Target, a four helix bundle protein from Patescibacteria group (possibly one domain of a longer chain): MEDKNKKYINSFSDLDVYQRLSRLRKVVLIKIIVKLPKEERYDLIDQMRRACKAACAILAEGFAKRFQINHWKKYLTDVIGECNEMIDHLTVVQDIYSEYVNKDSIQIIKNEYEIAIKQLVTLGKSWISYHQNK

Starting binder, a 90-residue minibinder: SKKRYKVASKIFDIILDIIEEALKDGDKLDEEEIKAEALAEIKEELAEDDDDDDDDDDDDDISEDYLEDVADDLAEIAVDIVEAKKKKKQ

Computed backbone of the complex, before any changes:
Amino acid sequence: MEDKNKKYINSFSDLDVYQRLSRLRKVVLIKIIVKLPKEERYDLIDQMRRACKAACAILAEGFAKRFQINHWKKYLTDVIGECNEMIDHLTVVQDIYSEYVNKDSIQIIKNEYEIAIKQLVTLGKSWISYHQNK
Amino acid sequence: SKKRYKVASKIFDIILDIIEEALKDGDKLDEEEIKAEALAEIKEELAEDDDDDDDDDDDDDISEDYLEDVADDLAEIAVDIVEAKKKKKQ
Repeated sequence: MEDKNKKYINSFSDLDVYQRLSRLRKVVLIKIIVKLPKEERYDLIDQMRRACKAACAILAEGFAKRFQINHWKKYLTDVIGECNEMIDHLTVVQDIYSEYVNKDSIQIIKNEYEIAIKQLVTLGKSWISYHQNK
Repeated sequence: SKKRYKVASKIFDIILDIIEEALKDGDKLDEEEIKAEALAEIKEELAEDDDDDDDDDDDDDISEDYLEDVADDLAEIAVDIVEAKKKKKQ
């Protein structure tokens, strides 16, 4: 029997960028927003909770539709939008709530979202190039 | 500060390396073990770096509490990797 540990992409969860976004979602939900003050519960906290989850969910949905190139491109663009929204929210955390959350940890998390954006751009370009070179 | 950020970034790199080694070796990952190993390694690196900068910017006290705070924020990443590894067992 042949070993199936090769790097073939069979599911959205095999995508490096999905794994990165999934890790970021967990850090935000478990370590970051729980430290923010309660007055943000229905504002900044709610927005961050929704955006970090949306980045993963939209990517997963887009993967299912990836063979329709216009759909794939749209979903990838939407994921990038959610990543930018998270970067903006984390900037608010860093600038306003650094007494609650370590600002250096926040900067690292922001950098990880920037890397995810670069991975999403590359993923979109790779997919387009492959299908255009039939 | 810049020195604190460089240390925090290094802690994150160490955590990622520990996760990659554990995946390669098939080891189980426990968040508390990852934090402890990363803290031990960063403390060792800081002790070897008795160098140059002097650094000690007064606001840049690299306390053990600071190191633990950063490691705690970032070590949760490992849980997802262990879960992904379990799904590959079939």

The structures and the outcomes below are all computed, not measured: they are a structural model's predictions, likely to hold but not verified by experiment.

### Candidate 1: F12P/L74A/E76L

The F12P/L74A/E76L variant's affinity probably sinks below that of the parent, here the starting design. Phe12 lies on the binder's helix 1, and Leu74 and Glu76 on its helix 4. In the parent, Phe12 packed against the target's Ile108 and Glu112, Leu74 packed against Ile108, and Glu76 formed a salt bridge with Lys26 while also touching Lys31. The model gave no reliable pose for the variant, so its new contacts are unknown. Proline disfavors helices and alanine is small, which may have weakened the grip around Ile108, but the three edits cannot be separated. The parent was kept.

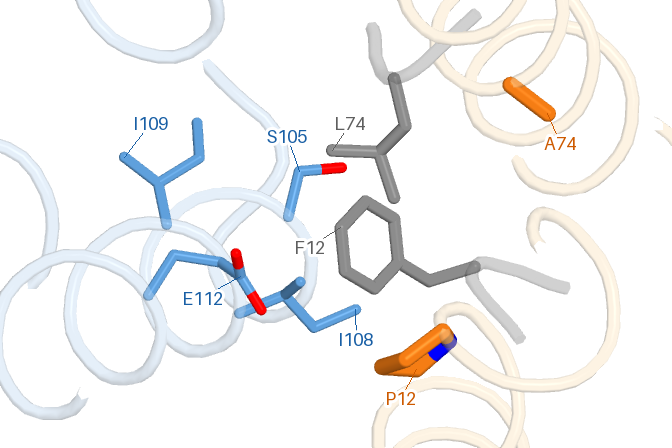
F12P and L74A, with the old side chains in gray, the new ones in orange and the target's Ser105, Ile108, Ile109 and Glu112 in blue; the variant is laid onto the earlier design's pose. Here and below, any dashes link polar atoms that lie close in one sampled model; the text goes by what most predictions agree on, which may be fewer bonds.

### Candidate 2: Y5Q/Y66W/D80A

If Y5Q/Y66W/D80A is made, binding to the target is likely to be poorer than the parent's. Tyr5, on helix 1, had packed against the target's Asp104, Gln107 and Ile108 and hydrogen-bonded to Asn111. On helix 4, Tyr66 hydrogen-bonded to Asp104, and Asp80 paired with Lys26 while packing on Arg23. The variant's pose could not be trusted, so the new contacts are unknown. Alanine has no charge to offer Lys26, a plausible part of the loss, though the blame cannot be divided among the edits. The parent stayed the starting design.

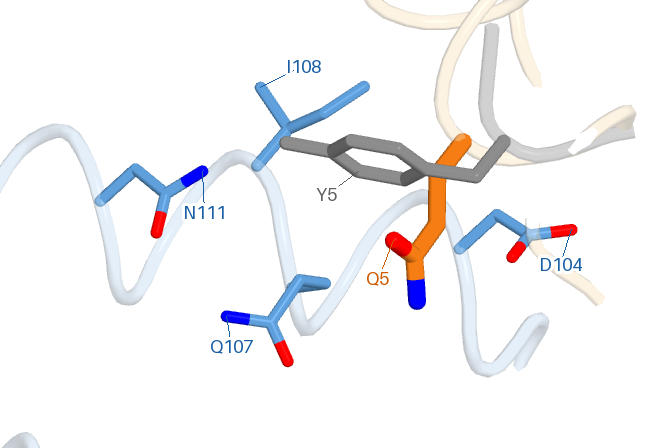
Y5Q near the target's Asp104, Gln107, Ile108 and Asn111, with the variant laid onto the earlier design's pose.

### Candidate 3: A75V/I77L/A84E

In the event of A75V/I77L/A84E, all on helix 4, affinity for the target will probably increase by a large margin. Residue 75 had no steady target contact before or after. Ile77 had packed on the target's Arg23 and Val27; Leu77 kept only Arg23. Ala84 had touched nothing, whereas Glu84 packed on Arg23 and formed a salt bridge with it. Elsewhere, the binder's Lys88 now paired with Asp16, while Glu31 lost its salt bridge with Lys31. The new acid beside a basic residue probably helped, but the edits came together and none can be credited alone. All three were carried forward in the new parent.

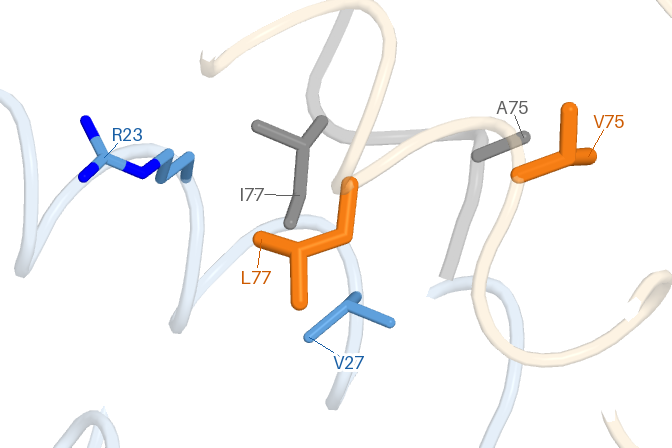
I77L and A75V, with the target's Arg23 and Val27.

### Candidate 4: L77I

L77I leaves the binder's predicted hold on the target far looser than the parent's. The edit put back the starting design's isoleucine at position 77 of helix 4, while Val75 and Glu84 remained. Leu77 had packed on the target's Arg23; the variant had no dependable pose, so what Ile77 would touch is unknown. The two side chains are equally greasy and equal in size, differing only in where they branch, so shape rather than polarity is the likely issue. With a single edit, the predicted loss belongs to this position. Leu77 was retained.

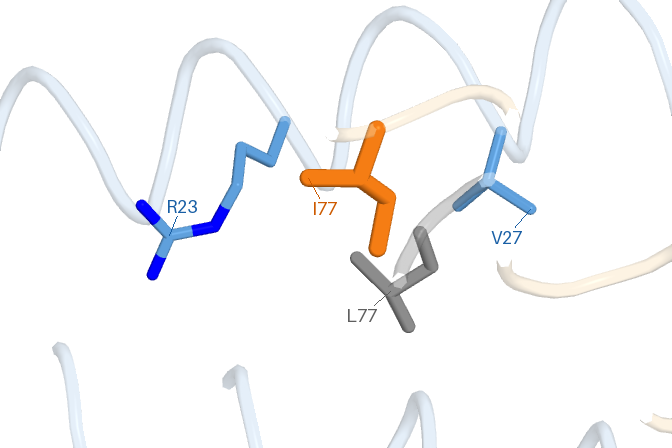
L77I, with the target's Arg23 and Val27.

### Candidate 5: L74F

The L74F variant's affinity probably sinks far below the parent's. In the parent, Leu74 on helix 4 packed against the target's Ser105, Ile108 and Ile109. No reliable pose emerged for the phenylalanine version, so its contacts cannot be described. Phenylalanine is also hydrophobic, but it is bulkier and flat, and the likeliest reading is that the space leucine filled does not readily take the larger ring. Leu74 stayed in the parent.

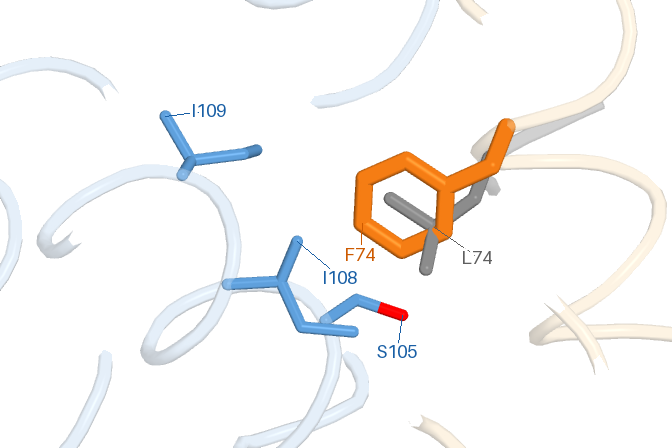
L74F, with the target's Ser105, Ile108 and Ile109.

### Candidate 6: Y5K

If Y5K is made, binding to the target is likely to be poorer. Tyr5 on helix 1 had packed on the target's Asp104 and Gln107 and hydrogen-bonded to Asn111. Lys5 kept only faint contact with Asp104 and Gln107, and the bond to Asn111 was gone. A positive charge near Asp104 might have been expected to help, yet no salt bridge formed. The inference is that the lost aromatic packing and hydrogen bond mattered more than the added charge. The parent kept Tyr5.

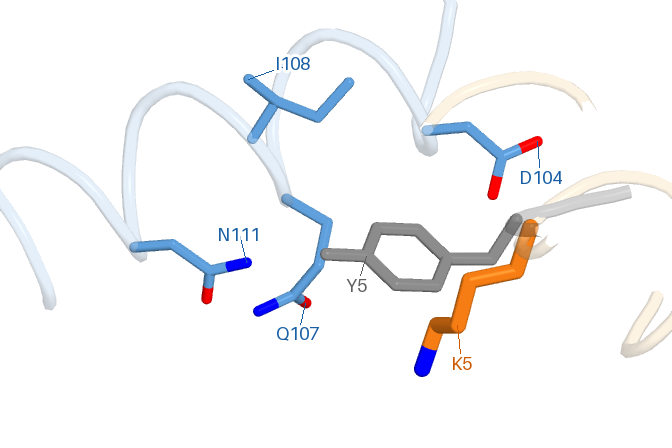
Y5K, with the target's Asp104, Gln107, Ile108 and Asn111.

### Candidate 7: Y5I/D69K/E84K

In the event of Y5I/D69K/E84K, affinity for the target will probably decrease. Ile5, on helix 1, still packed on the target's Asp104 but lost Gln107 and the hydrogen bond to Asn111, which a hydrocarbon side chain cannot make. On helix 4, Asp69 had only grazed Asn102 and Ser105, and Lys69 held no steady contact. Glu84 had packed on Arg23 and paired with it; Lys84 packed on Gln19 instead. Placing lysine near a basic arginine probably did not help, even though the binder's Glu76 gained a salt bridge with Lys26. The edits' shares remain unknown, and none was kept.

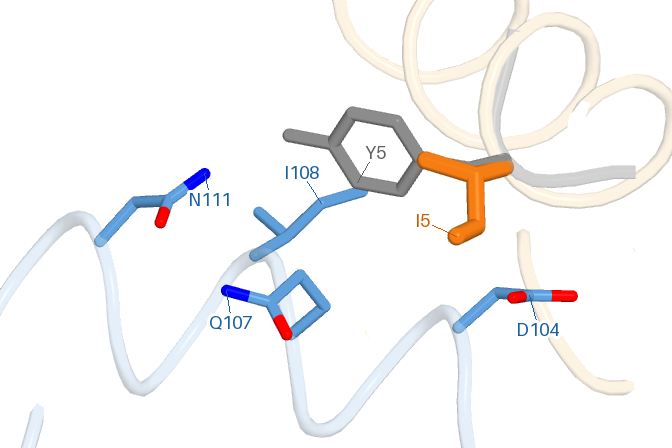
Y5I, with the target's Asp104, Gln107, Ile108 and Asn111.

### Candidate 8: Y5Q/Y66W/D80L

Y5Q/Y66W/D80L leaves the predicted hold of the binder on the target looser than the parent's. On helix 1, Gln5 kept packing on the target's Gln107 but lost Asp104 and the bond to Asn111. On helix 4, Trp66 retained Tyr66's packing on Asn102 and hydrogen bond to Asp104, and also packed on Asp104. Leu80 packed on Arg23 and Lys26 but could not replace Asp80's salt bridge with Lys26. The binder's Glu31 and Glu76 gained salt bridges with Lys31 and Lys26, while Leu74 lost Ile109. The thinner contacts at position 5 are a likely contributor, not a proven one. The parent was unchanged.

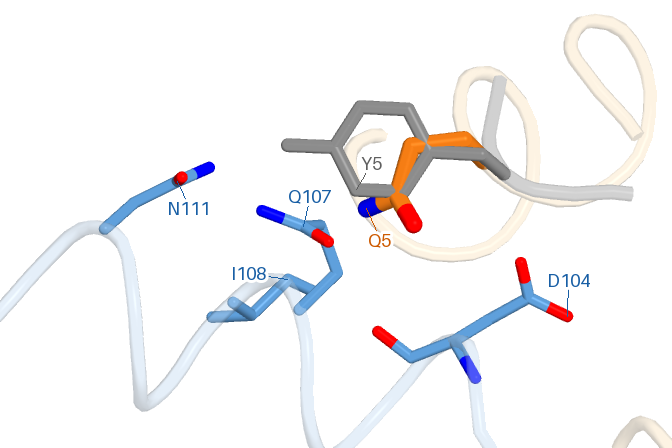
Y5Q, with the target's Asp104, Gln107, Ile108 and Asn111.

### Candidate 9: E76D/L77I/E84Q

The E76D/L77I/E84Q variant's affinity probably sinks far below the parent's. All three positions are on helix 4. Glu76 had packed on the target's Lys31, Leu77 on Arg23, and Glu84 had both packed on Arg23 and formed a salt bridge with it. The model found no trustworthy pose for the variant, leaving its contacts unknown. L77I was already predicted to be very costly alone in this parent, so it may account for much of the drop; the effects of E76D and E84Q cannot be read from this result. The parent was kept.

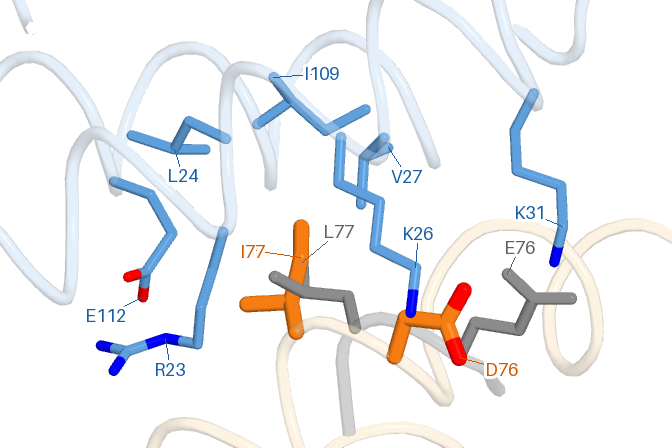
L77I and E76D, with the target's Arg23, Leu24, Lys26, Val27, Lys31, Ile109 and Glu112.

### Candidate 10: E76L

If E76L is made, binding to the target is likely to be better. Glu76 on helix 4 had packed only on the target's Lys31. Leu76 packed on Lys26, Ile30 and Lys31, so it gave up a charge but covered more of the surface. Elsewhere, the binder's Glu31 and Asp72 gained salt bridges with Lys31 and Lys35, and Val70 packed on Asn102. A reasonable inference is that a greasy side chain suits Ile30 and the carbon-rich stems of the lysines. Leu76 was carried forward in the new parent.

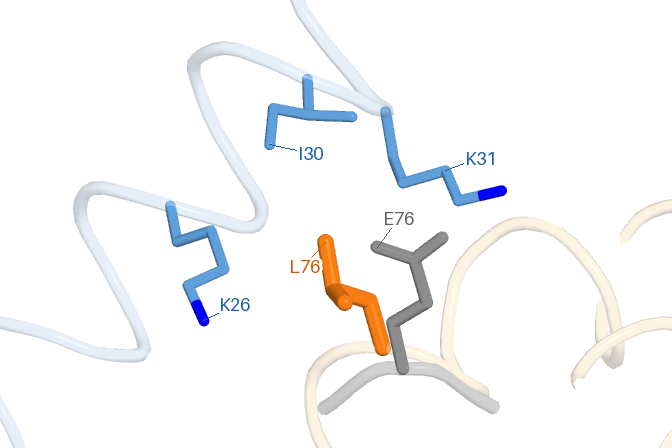
E76L, with the target's Lys26, Ile30 and Lys31.

### Candidate 11: Y5R/D72N/L76T

In the event of Y5R/D72N/L76T, affinity for the target will probably decrease. Tyr5 on helix 1 had packed on the target's Asp104, Gln107 and Ile108 and bonded to Asn111; Arg5 only skimmed Asp104. On helix 4, Asp72 had paired with Lys31 and Lys35, whereas the neutral Asn72 kept just a hydrogen bond from its backbone to Lys31. Leu76 had covered Lys26, Ile30 and Lys31, but the smaller Thr76 reached only Lys26. Each change probably cost something, though the trial cannot say how much. None was carried forward.

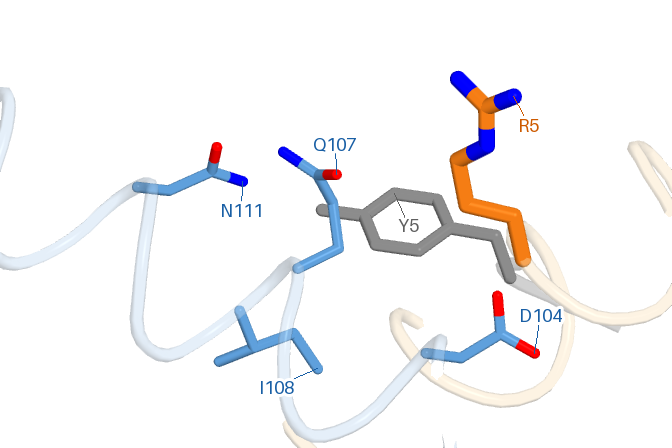
Y5R, with the target's Asp104, Gln107, Ile108 and Asn111.

### Candidate 12: Y5Q

Y5Q leaves the predicted hold of the binder on the target looser than it was in the parent. This time the helix 1 edit stood alone. Gln5 still packed on the target's Asp104 and Gln107, but Tyr5's contact with Ile108 and hydrogen bond to Asn111 disappeared. The binder's Glu31 also lost its salt bridge with Lys31. Glutamine is polar but has no aromatic ring, which probably explains the weaker packing. Tyr5 remained in the parent.

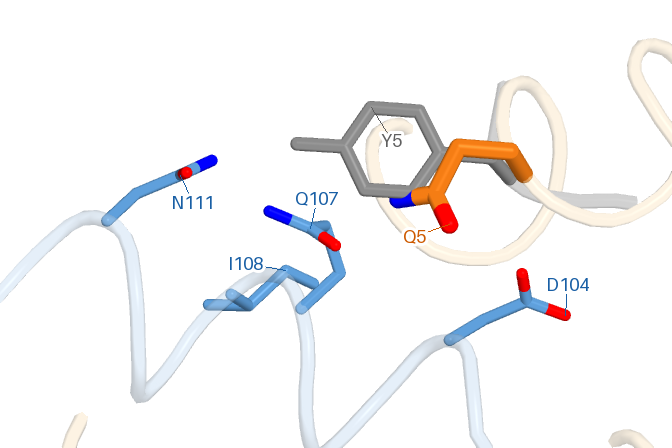
Y5Q, with the target's Asp104, Gln107, Ile108 and Asn111.

### Candidate 13: L77I

The L77I variant's affinity probably sinks far below the parent's, which now carried Leu76 beside this helix 4 position. Ile77 packed on the same target residues as Leu77 had, Arg23 and Val27, so its own contacts do not explain the size of the drop. Changes appeared elsewhere: the binder's Val70 lost its packing on Asn102, and Asp72 lost its salt bridge with Lys35. Isoleucine's different branching may have shifted the fit slightly, but that is only an inference. Leu77 was kept.

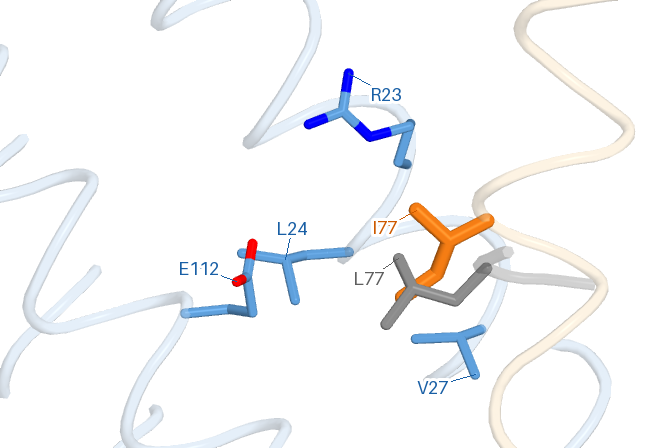
L77I, with the target's Arg23, Leu24, Val27 and Glu112.

### Candidate 14: V70L

If V70L is made, binding to the target is likely to be poorer. Val70 on helix 4 had packed on the target's Asn102. The larger Leu70 packed on Asp104 and Ser105 instead, and the binder's Ala8 picked up a contact with Asp104, but Leu74 lost Ile109. The extra bulk probably disturbed neighboring packing, so a gain in contacts at one position did not become a gain overall. The parent kept Val70.

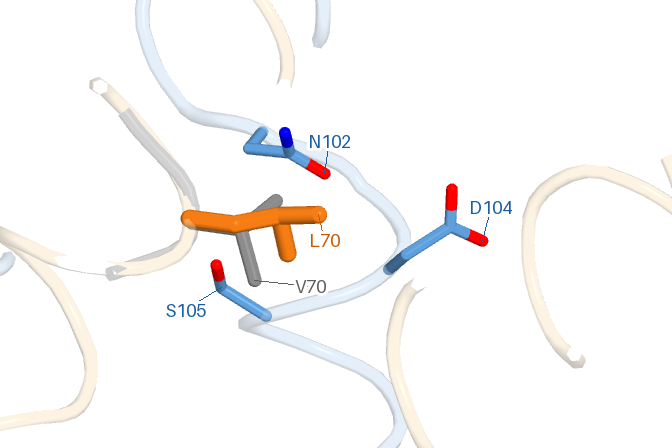
V70L, with the target's Asn102, Asp104 and Ser105.

### Candidate 15: R4I/L74A/L77N

In the event of R4I/L74A/L77N, affinity for the target will probably decrease by a large margin. Arg4, on helix 1, had only grazed the target's Asp104. On helix 4, Leu74 had packed on Ser105, Ile108 and Ile109, and Leu77 on Arg23 and Val27. The variant had no reliable pose, so its new contacts are unknown. Shrinking one greasy side chain and making another polar probably weakened the core of the interface, although the three effects cannot be pulled apart. The parent was unchanged.

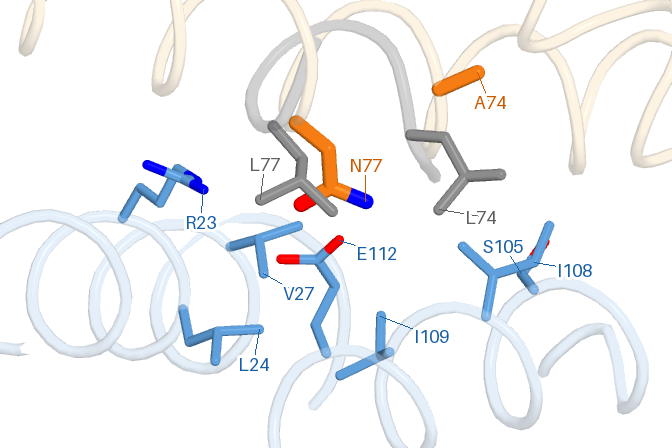
L77N and L74A, with the target's Arg23, Leu24, Val27, Ser105, Ile108, Ile109 and Glu112; the variant is laid onto the earlier design's pose.

### Candidate 16: D80E

D80E leaves the binder's predicted hold on the target tighter than the parent's. On helix 4, Glu80 did what Asp80 had done: it packed on the target's Arg23 and Lys26 and formed a salt bridge with Lys26. The one listed difference was that the binder's Leu76 now also packed on Val27. Glutamate carries the same charge on a slightly longer side chain, which may suit this spot better, but the contacts only partly account for the improvement. Glu80 was carried forward in the new parent.

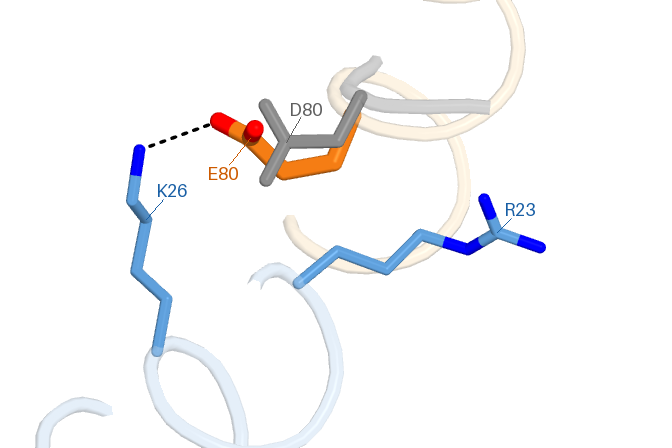
D80E, with the target's Arg23 and Lys26.

### Candidate 17: K3T

The K3T variant's affinity probably stays level with the parent's. Lys3, near the start of helix 1, had no steady contact with the target, and neither did Thr3. The edit removed a positive charge, but apparently too far from the target to matter. With no predicted gain, the parent kept Lys3.

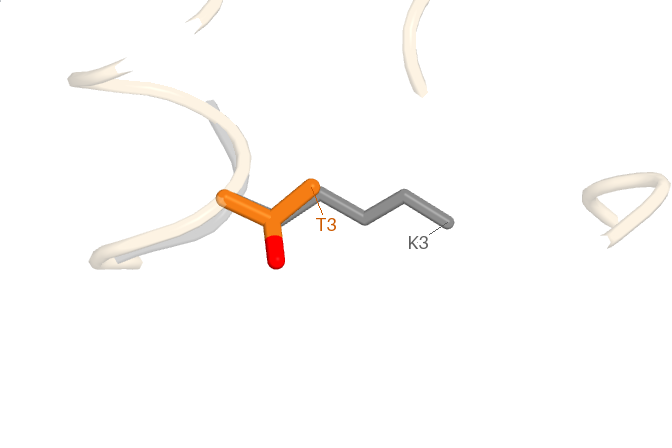
K3T; no target residue is close enough to be drawn.

### Candidate 18: V70E

If V70E is made, binding to the target is likely to be poorer. Glu70 on helix 4 kept Val70's packing on the target's Asn102 and added both packing on and a hydrogen bond to Ser105. It also brought a negative charge close to the target's Asp104, and the binder's Leu74 lost Ile109. Repulsion between the two acids probably outweighed the new hydrogen bond. Val70 stayed.

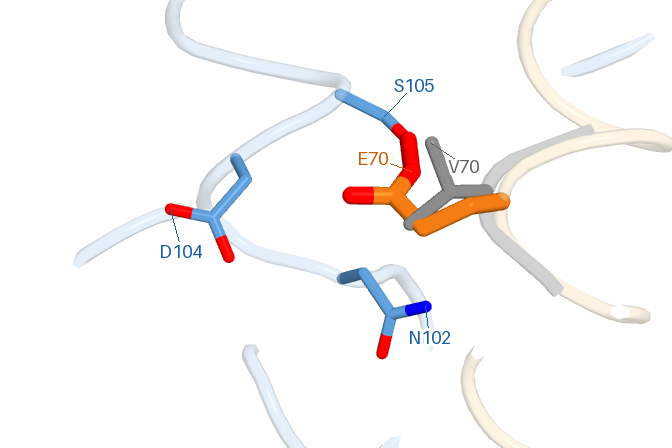
V70E, with the target's Asn102, Asp104 and Ser105.

### The final design and its lessons

The best design overall was the D80E candidate, which differs from the start by A75V, E76L, I77L, D80E and A84E. Its affinity is predicted to be far better than the starting design's.

Final binder: SKKRYKVASKIFDIILDIIEEALKDGDKLDEEEIKAEALAEIKEELAEDDDDDDDDDDDDDISEDYLEDVADDLVLLAVEIVEEKKKKKQ

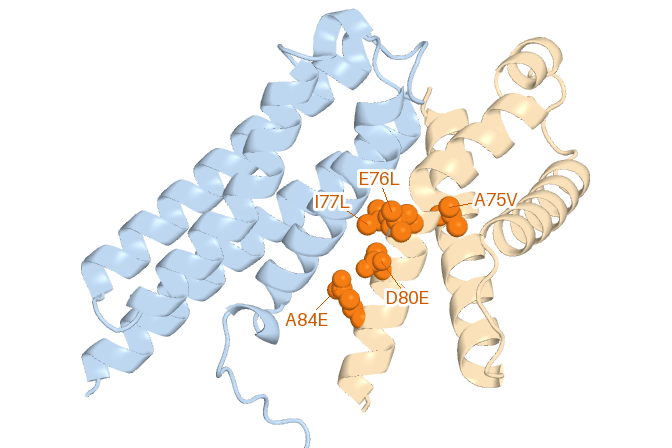
The whole final complex, with the target in pale blue, the binder in pale orange, and the side chains that differ from the start as orange spheres.

The predictions favor a binder whose helix 4 sets greasy side chains among acidic ones. Leucine is favored at 74, against the target's Ser105, Ile108 and Ile109; phenylalanine was predicted to be far worse there, and alanine appeared only in losing combinations. Leucine is also favored at 77, beside Arg23 and Val27, where isoleucine alone failed twice. At 76, leucine outdid glutamate by covering Lys26, Ile30 and Lys31.

Around these, the target's basic residues call for acids. Glutamate at 80 improved on aspartate near Lys26. Glutamate at 84, near Arg23, and aspartate at 72, near Lys31 and Lys35, look useful, but were tested only alongside other edits.

On helix 1, tyrosine is favored at 5, where it combines packing with a hydrogen bond to Asn111; glutamine and lysine were each predicted to be worse alone, and isoleucine and arginine lost in combinations. Valine at 70 should stay small and uncharged, since both leucine and glutamate lowered the prediction. Phe12 and Tyr66 also touch the target, but their edits were never isolated. Position 3 appears free to vary.

What to avoid, then, is bulk at 70 and 74, a new acid near Asp104, and the loss of tyrosine at 5 or leucine at 77.